# Antibody Fv variants against a Burkholderiaceae helix-turn-helix protein

The target was a helix-turn-helix protein from Burkholderiaceae, or possibly one domain of it: MSVQRFFTTKEVAGLMRVAATTVHKRHCAVGNFWGVLPVKTPNGKLLWPADAIEALLEKHEAGQTV

The starting Fv, numbered sequentially along each chain: VH: QVQLVQSGAEVKKPGASVKVSCKAFGYSFINDFIHWVRQAPGQGLEWVGWIYVKRGITNYAQKFQGRVTMTRDTSISTAYMELSRLRSDDTAVYYCARLNNFIEGFDIWGQGTMVTVSS VL: DIQMTQSPSSVSASVGDRVTIACRASESIGGDVNWYQQRPGKAPQLLIYAASNLYSGVPSRFSGSGSGTDFTLTINSLQPEDFATYYCQQYVSEPDTFGGGTKLEIK

Folding the sequences together gives this model.
């Protein structure tokens, strides 16, 4: 049984090998990052569900990377 | 209860490599970002990089690109940092630390591993 | 890289004094500053996160403030166990960077 975990925007960017601004821009434009919806903390920080980000990472690996 | 325990001090010659271990106790370490930070004698703190334990994904400070390798063995709850082509200015205490990503701070630190590089 | 400039580099004070340590970022970092205490021969320990929040178990005599580029750590009613070096850290962008440290010596 897993406990709900989150990544910060900086962690998402590092894991996905993109700039943090790329993650911010997609969130500002469409409210999500590749279909993943963040949770906003009271101080305005975004937290990204880890299981959903892990699923993106798995899809990326399955799609063959350099 | 929750702690990170590092391997013992190392003395190395210039040009050699060192591998420092960081073993987690009292919690599930699979979901951690383990960071490495070093401190030269009498100096401040310098960030080296991180490893995301679950996937082995790493990110290194530019200064260490090409010389540092971070790995892990999840079966024994241990992260590793290996630094190659050692030189005298690599002499430092090397710390591993867990990032608590809810607060975005290093809330658990290993005790440090002194690496001395001397001819 | 974001530079963190810490001042003073050292301070001598007496038990019971109030000490203030400053940290300035080379560019705006919002409130993304942590403070660490490092006692001699020990690993750093988290004191303050997100500029002003006390980490669990940290005595209330410690406080942090600031936003943008200018941050302070304040110790009210200095105690003998507060003899240590204090570091600020930014975590807005990698590489994470630390201030040069402030060594607090008890007279």
């Amino acid at each position: 049984m897993s406990v709900q975990r989150f990544f910060t925007t900086k962690e998402v960017a590092g894991l996905m090998r993109v700039a943090a601004t790329t993650v911010h821009k997609r969130h500002c434009a469409v409210g999500n990052f590749w279909g993943v919806l963040p949770v906003k903390t009271p101080n305005g920080k975004l937290l990204w569900p880890a299981d959903a980000i892990e699923a993106l990472l798995e899809k990326h690996e399955a799609g063959q990377t350099v | 209860q929750v702690q990170l325990v590092q391997s013992g001090a190392e003395v190395k010659k210039p040009g050699a490599s060192v591998k420092v271990s960081c073993k987690a106790f009292g919690y599930s370490f699979i979901n951690d970002f383990i960071h490495w930070v070093r401190q030269a004698p009498g100096q401040g703190l310098e960030w080296v990089g991180w490893i995301y334990v679950k996937r082995g994904i790493t990110n290194y400070a530019q200064k260490f690109q090409g010389r540092v390798t971070m790995t892990r063995d999840t079966s024994i709850s241990t992260a590793y940092m290996e630094l190659s082509r050692l030189r005298s200015d690599d002499t430092a205490v090397y710390y591993c630390a867990r990032l608590n990503n809810f607060i975005e701070g290093f809330d658990i630190w290993g005790q440090g591993t002194m690496v001395t590089v001397s001819s | 890289d974001i530079q963190m400039t810490q001042s003073p580099s050292s301070v001598s004070a007496s038990v019971g004094d109030r000490v203030t340590i400053a940290c300035r970022a080379s560019e705006s970092i919002g409130g993304d500053v942590n403070w660490y205490q490092q006692r001699p021969g020990k690993a750093p320990q988290l004191l303050i996160y997100a500029a002003s929040n006390l980490y669990s178990g940290v005595p209330s005599r410690f406080s942090g403030s600031g936003s943008g580029t200018d941050f302070t750590l304040t110790i009210n009613s200095l105690q003998p166990e507060d003899f240590a070096t204090y570091y600020c850290q930014q975590y807005v962008s990698e590489p994470d960077t630390f201030g040069g440290g402030t060594k607090l010596e008890i007279k």

All structures and binding outcomes described here were predicted by computation, not measured.

## 1. Glycine in place of VL Ser93

VL Ser93, in CDR-L3, had no consistent contact with the target. With glycine there, predicted binding was improved, and this variant became the working design. Glycine only grazed target Lys10, so direct contacts did not explain the gain.

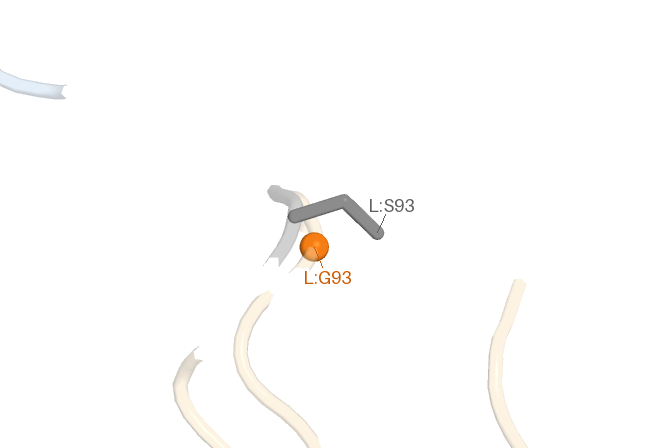
Glycine (orange) in place of VL Ser93 (gray), with no target residue (blue in other close-ups) near enough to draw. Only one of the repeated predictions is pictured each time, with dashes for its possible hydrogen bonds; a bond that most other predictions lack is treated as absent in the text.

## 2. Aspartate in place of VH Asn101

VH Asn101, in CDR-H3, hydrogen-bonded to target Glu11 and the backbone of target Phe6. The aspartate variant was a poorer predicted binder and was dropped. It formed a salt bridge with target Arg5 but put a negative charge beside Glu11, and VH Asn31 lost its hydrogen bond to Arg5. Repulsion and lost hydrogen bonds probably outweighed the new bridge.

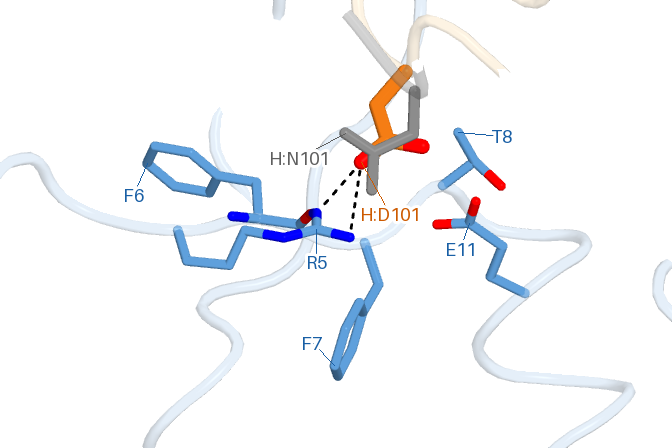
Aspartate in place of VH Asn101, with target Arg5, Phe6, Thr8 and Glu11.

## 3. Isoleucine in place of VH Tyr52

VH Tyr52, in CDR-H2, lay against target Phe7, Leu15 and Glu54 and hydrogen-bonded to that glutamate. Isoleucine greatly reduced predicted binding. The complex could not be modelled reliably, but a short, branched side chain presumably supplied neither the ring's reach nor its hydroxyl.

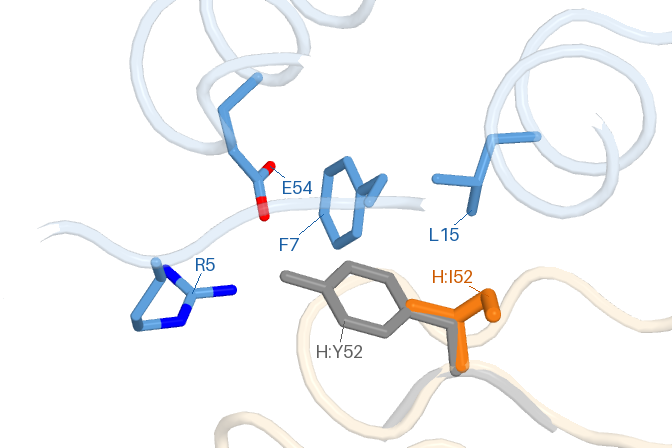
Isoleucine in place of VH Tyr52, overlaid on the working design's pose, with target Phe7, Leu15 and Glu54.

## 4. Tyrosine in place of VH Lys54

VH Lys54 rested on target Glu54, close to the like charge of target Arg5. The tyrosine variant was far inferior by the score. No dependable binding geometry emerged, so the cause was uncertain; a flexible cation may suit this acidic neighbour better than a bulky ring does.

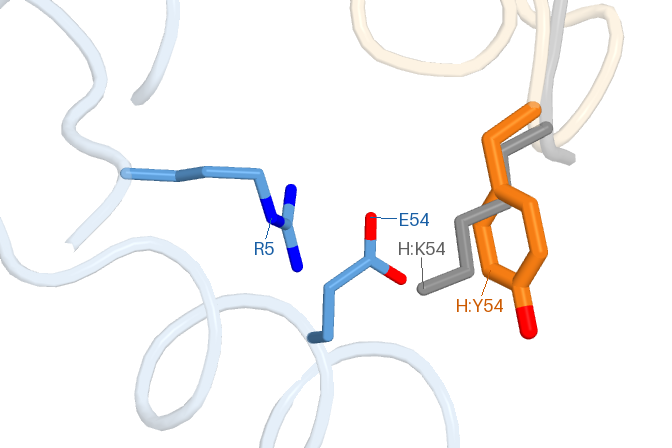
Tyrosine in place of VH Lys54, with target Arg5 and Glu54.

## 5. Asparagine in place of VH Tyr52

Asparagine replaced the ring that covered target Phe7 and Leu15 and bonded to target Glu54. Predicted binding was sharply reduced. The variant could not be placed on the target with confidence. An amide can hydrogen-bond, but this one was probably too short and polar to stand in for tyrosine.

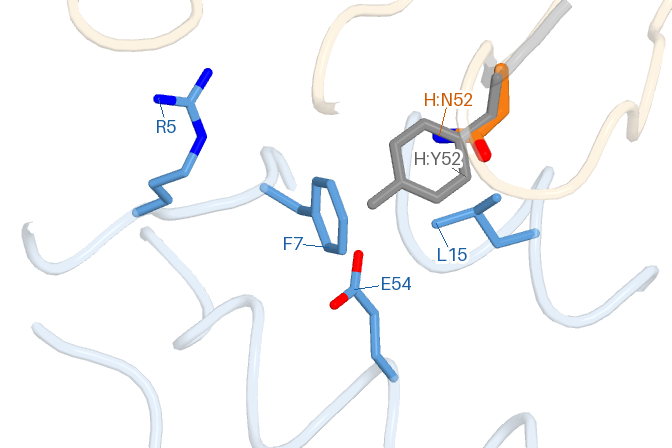
Asparagine in place of VH Tyr52, with target Arg5, Phe7, Leu15 and Glu54.

## 6. Histidine in place of VH Ile57

VH Ile57 made hydrophobic contact with target Leu15 and Leu57. Histidine left predicted binding essentially unchanged, and isoleucine stayed. The imidazole kept Leu15 and exchanged Leu57 for a hydrogen bond to target Glu61, while VH Arg55 lost its salt bridge to target Glu54. Gains and losses may have cancelled.

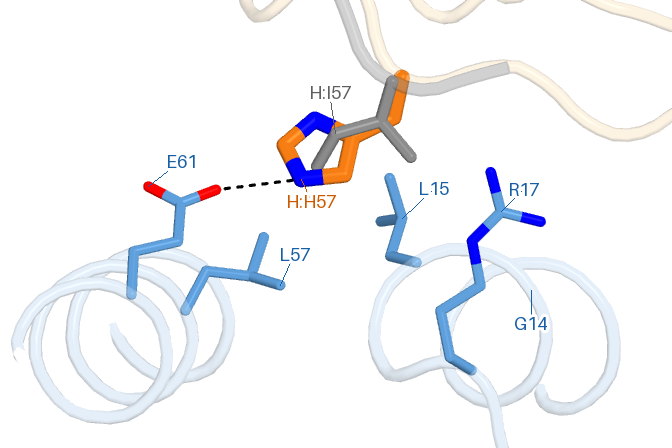
Histidine in place of VH Ile57, with target Leu15, Leu57 and Glu61.

## 7. Lysine in place of VH Arg55

VH Arg55 leaned on target Leu57 and formed salt bridges with the helical target residues Glu54, Glu58 and Glu61. The lysine variant was comparable by the score and was not adopted. It retained only the bridge to Glu58, suggesting that a positive charge near this acidic patch mattered more than the exact pairings.

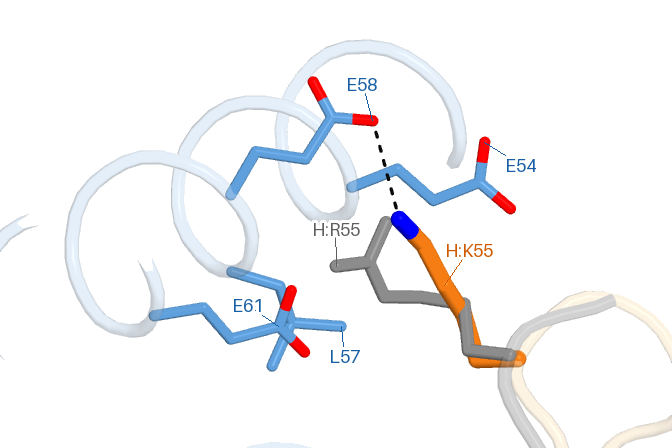
Lysine in place of VH Arg55, with target Glu54, Leu57, Glu58 and Glu61.

## 8. Tyrosine in place of VH Asn101

Tyrosine replaced the amide that bonded to target Glu11 and the target Phe6 backbone. The result was a better predicted binder and became the working design. The ring settled against target Arg5, Phe6 and Leu47, and this broader packing apparently repaid the lost hydrogen bonds. Shifts elsewhere may also have mattered: VH Arg55 gained a hydrogen bond to the target Glu54 backbone and VH Lys54 no longer sat near Arg5, although VH Asn31 lost its bond to Arg5 and VH Ile57 left target Leu57.

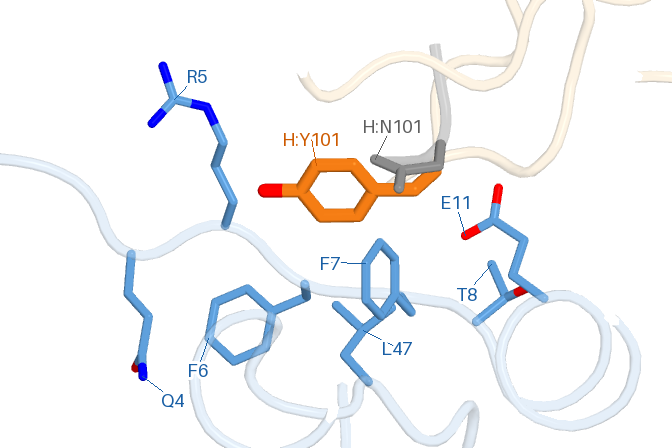
Tyrosine in place of VH Asn101, with target Arg5, Phe6, Glu11 and Leu47.

## 9. Phenylalanine in place of VH Tyr101

This replacement removed just the hydroxyl from the ring touching target Arg5, Phe6 and Leu47. Predicted binding was reduced, so tyrosine remained. Phenylalanine held Phe6 and Leu47 but lost Arg5, which suggested that the hydroxyl extended or oriented the ring toward that residue.

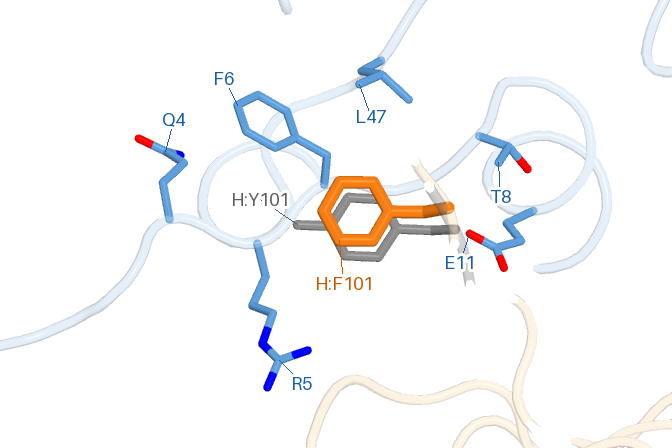
Phenylalanine in place of VH Tyr101, with target Arg5, Phe6 and Leu47.

## 10. Methionine in place of VH Tyr52

VH Tyr52 still contacted target Phe7, Leu15 and Glu54. Methionine there made a much poorer predicted binder. It reached the same residues but lacked the hydrogen bond to Glu54, whose salt bridge passed from VH Arg55 to VH Lys54. A new bond from VH Tyr101 to the target Gln4 backbone did not compensate. Hydrophobic contact alone seemed insufficient without the rigid ring and its hydroxyl.

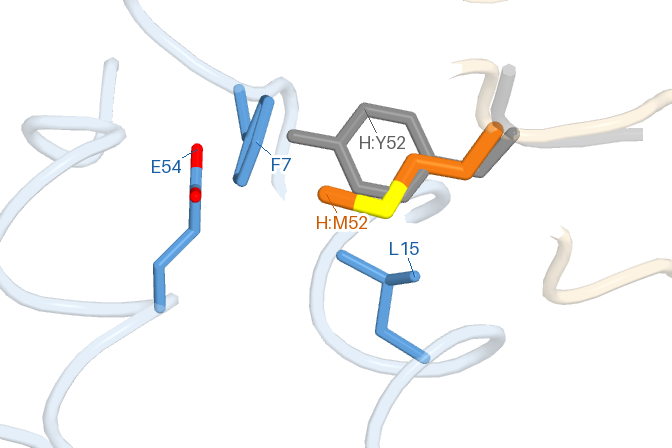
Methionine in place of VH Tyr52, with target Phe7, Leu15 and Glu54.

## 11. Asparagine in place of VH Tyr52, alongside VH Tyr101

Asparagine again replaced the tyrosine lying on target Phe7, Leu15 and Glu54, now with VH Tyr101 present. The variant was inferior by the score. Only the Leu15 contact survived, consistent with a side chain too short to span the site.

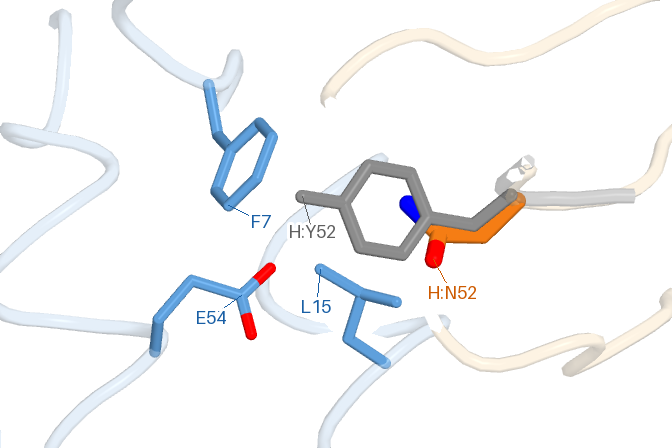
Asparagine in place of VH Tyr52, with target Phe7, Leu15 and Glu54.

## 12. Tyrosine in place of VH Asn31

VH Asn31, in CDR-H1, by now touched only target Arg5. Tyrosine improved predicted binding and was carried into the working design. Its ring lay against target Arg5, Phe7, Ala50 and Glu54, its backbone hydrogen-bonded to Arg5, and VH Lys54 gained a salt bridge with Glu54. The larger side chain probably helped by filling space between the target's N-terminal loop and the helix bearing Glu54.

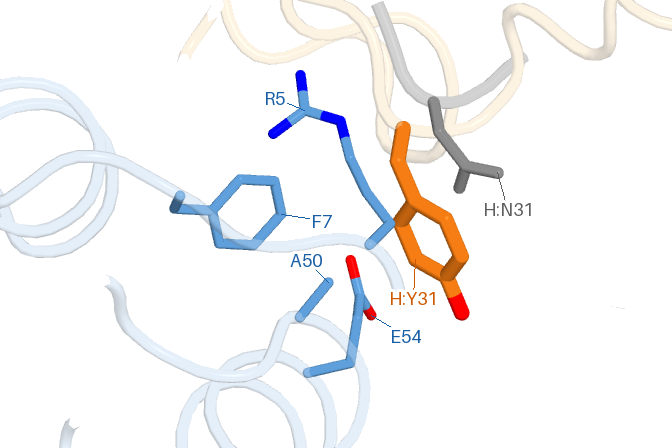
Tyrosine in place of VH Asn31, with target Arg5, Phe7, Ala50 and Glu54.

## 13. Proline in place of VH Tyr101

Proline replaced the ring resting on target Arg5, Phe6 and Leu47. Predicted binding was about unchanged, and tyrosine was retained. Proline touched only Phe6, which VH Phe102 now also reached, and the backbone hydrogen bond to Arg5 moved from VH Tyr31 to VH Ser28. Neighbouring residues may have made up for the smaller side chain in this background.

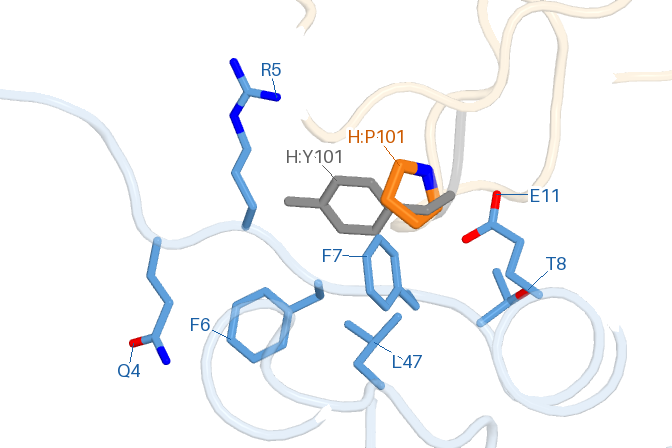
Proline in place of VH Tyr101, with target Arg5, Phe6 and Leu47.

## 14. Arginine in place of VH Phe33

VH Phe33 sat against target Phe7, Glu11 and Leu15. With arginine, predicted binding was greatly reduced. The new residue paired with Glu11 and bonded to the target Phe6 backbone, but gave up Leu15. VH Trp50 and Ile57 gained packing, while VH Tyr31 lost its bond to target Arg5 and its contact with target Glu54. Burying a charge on this partly hydrophobic surface likely cost more than the salt bridge returned.

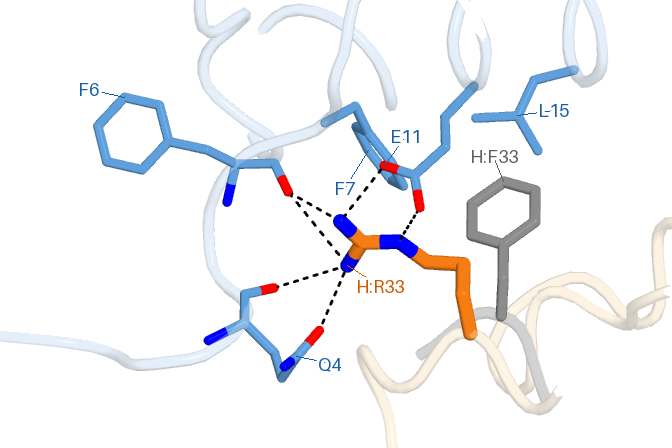
Arginine in place of VH Phe33, with target Phe6, Phe7, Glu11 and Leu15.

## 15. Tyrosine in place of VH Arg55

Tyrosine replaced the cation facing target Glu54, Glu58 and Glu61. By the score, this variant was far inferior. The ring packed along the helix and hydrogen-bonded to Glu58, but the salt bridges were gone, VH Tyr31 lost part of its hold, and VH Lys54 came near target Arg5. Since lysine had been tolerated, loss of the positive charge was the likeliest cause.

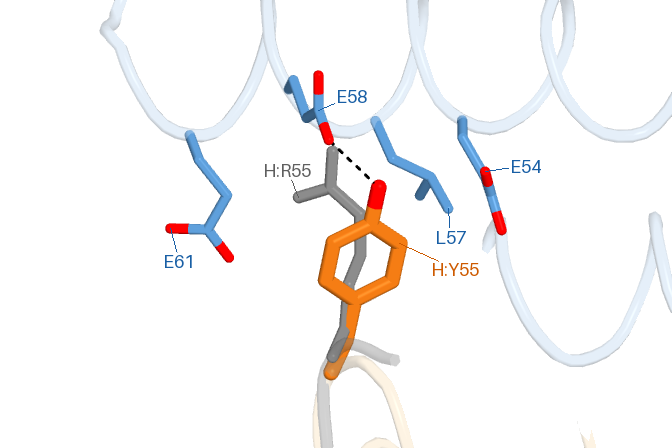
Tyrosine in place of VH Arg55, with target Glu54, Leu57, Glu58 and Glu61.

## 16. Leucine in place of VL Val92

VL Val92 made only glancing contact with target Lys10. Leucine gave a similar predicted binder and was not kept. It brushed Lys10 just as lightly, so the extra carbon apparently found nothing to fill.

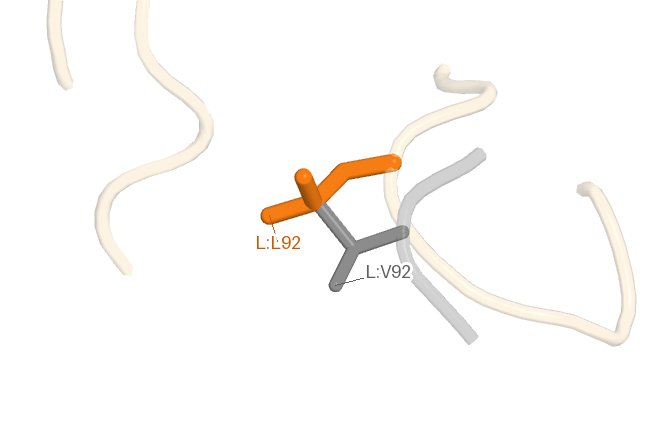
Leucine in place of VL Val92, with no target residue near enough to draw.

## 17. Glutamate in place of VL Asp32

VL Asp32, in CDR-L1, formed a salt bridge with target Lys45. Predicted binding was effectively unchanged with glutamate, and aspartate stayed. The longer acid made no persistent target contact. The bridge therefore seemed dispensable, perhaps because VH Glu104 also paired with Lys45.

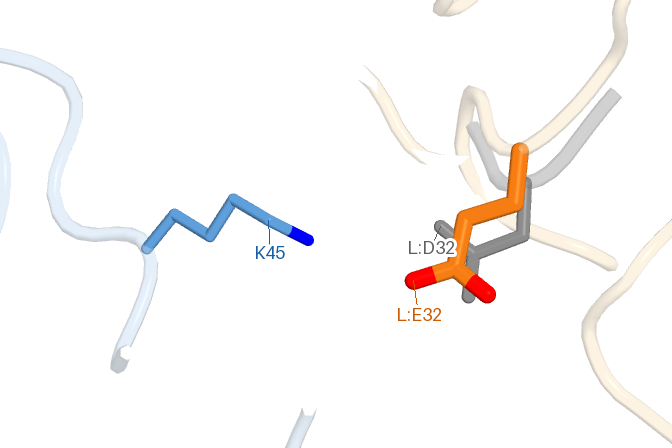
Glutamate in place of VL Asp32, with target Lys45.

## 18. Glutamate in place of VH Phe102

VH Phe102 rested on target Leu47. The glutamate variant was roughly level by the score and was set aside. Glutamate found no stable partner, and target Arg5 lost its hydrogen bond from VH Tyr31 and its packing with VH Tyr101. The contacts did not explain why these losses cost so little.

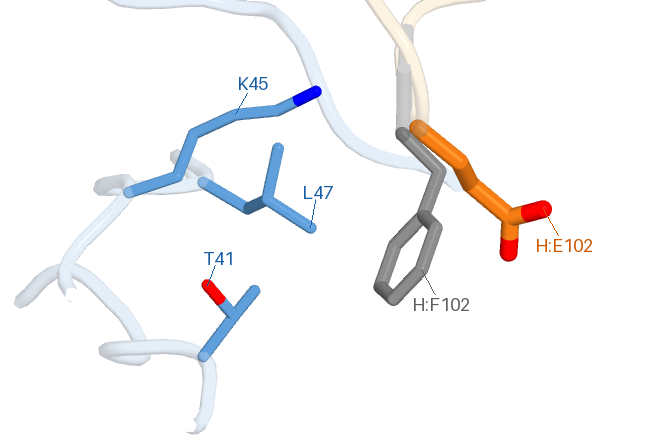
Glutamate in place of VH Phe102, with target Thr41, Lys45 and Leu47.

## The final design and what the predictions favored

The best design overall was variant 12: VH: QVQLVQSGAEVKKPGASVKVSCKAFGYSFIYDFIHWVRQAPGQGLEWVGWIYVKRGITNYAQKFQGRVTMTRDTSISTAYMELSRLRSDDTAVYYCARLNYFIEGFDIWGQGTMVTVSS VL: DIQMTQSPSSVSASVGDRVTIACRASESIGGDVNWYQQRPGKAPQLLIYAASNLYSGVPSRFSGSGSGTDFTLTINSLQPEDFATYYCQQYVGEPDTFGGGTKLEIK

It carried glycine in place of VL Ser93 and tyrosines in place of VH Asn31 and VH Asn101. It was a far better predicted binder than the starting Fv, with an interface modelled at moderate confidence.

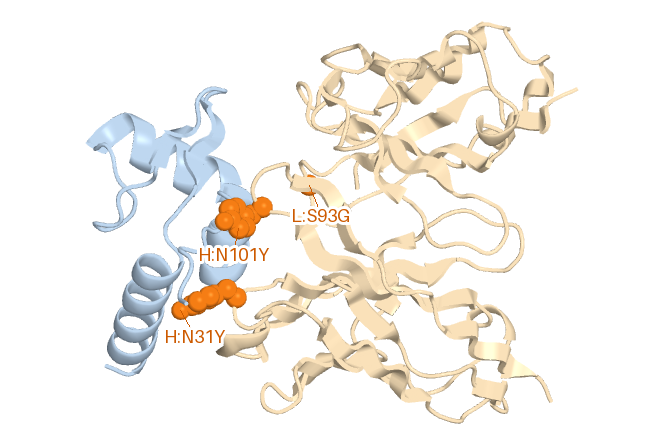
The final complex, with the target pale blue, the Fv pale orange and the side chains that differ from the start as orange spheres.

The predictions favored an aromatic core over target Phe7 and Leu15: phenylalanine at VH 33 and tyrosine at VH 52, hydrogen-bonded to target Glu54. Tyrosine at VH 31 extended that surface toward target Arg5 and Ala50. Tyrosine also suited VH 101, although proline matched it once VH Tyr31 was present. Facing the acidic helix, the preference was for lysine at VH 54 and arginine or lysine at VH 55. Glycine was favored at VL 93 for unclear reasons, while VH 57, VH 102, VL 32 and VL 92 each tolerated the one replacement tried.

The predictions argued against non-aromatic residues at VH 52, arginine at VH 33, aspartate or phenylalanine at VH 101, and trading the positive charge at VH 54 or VH 55 for tyrosine.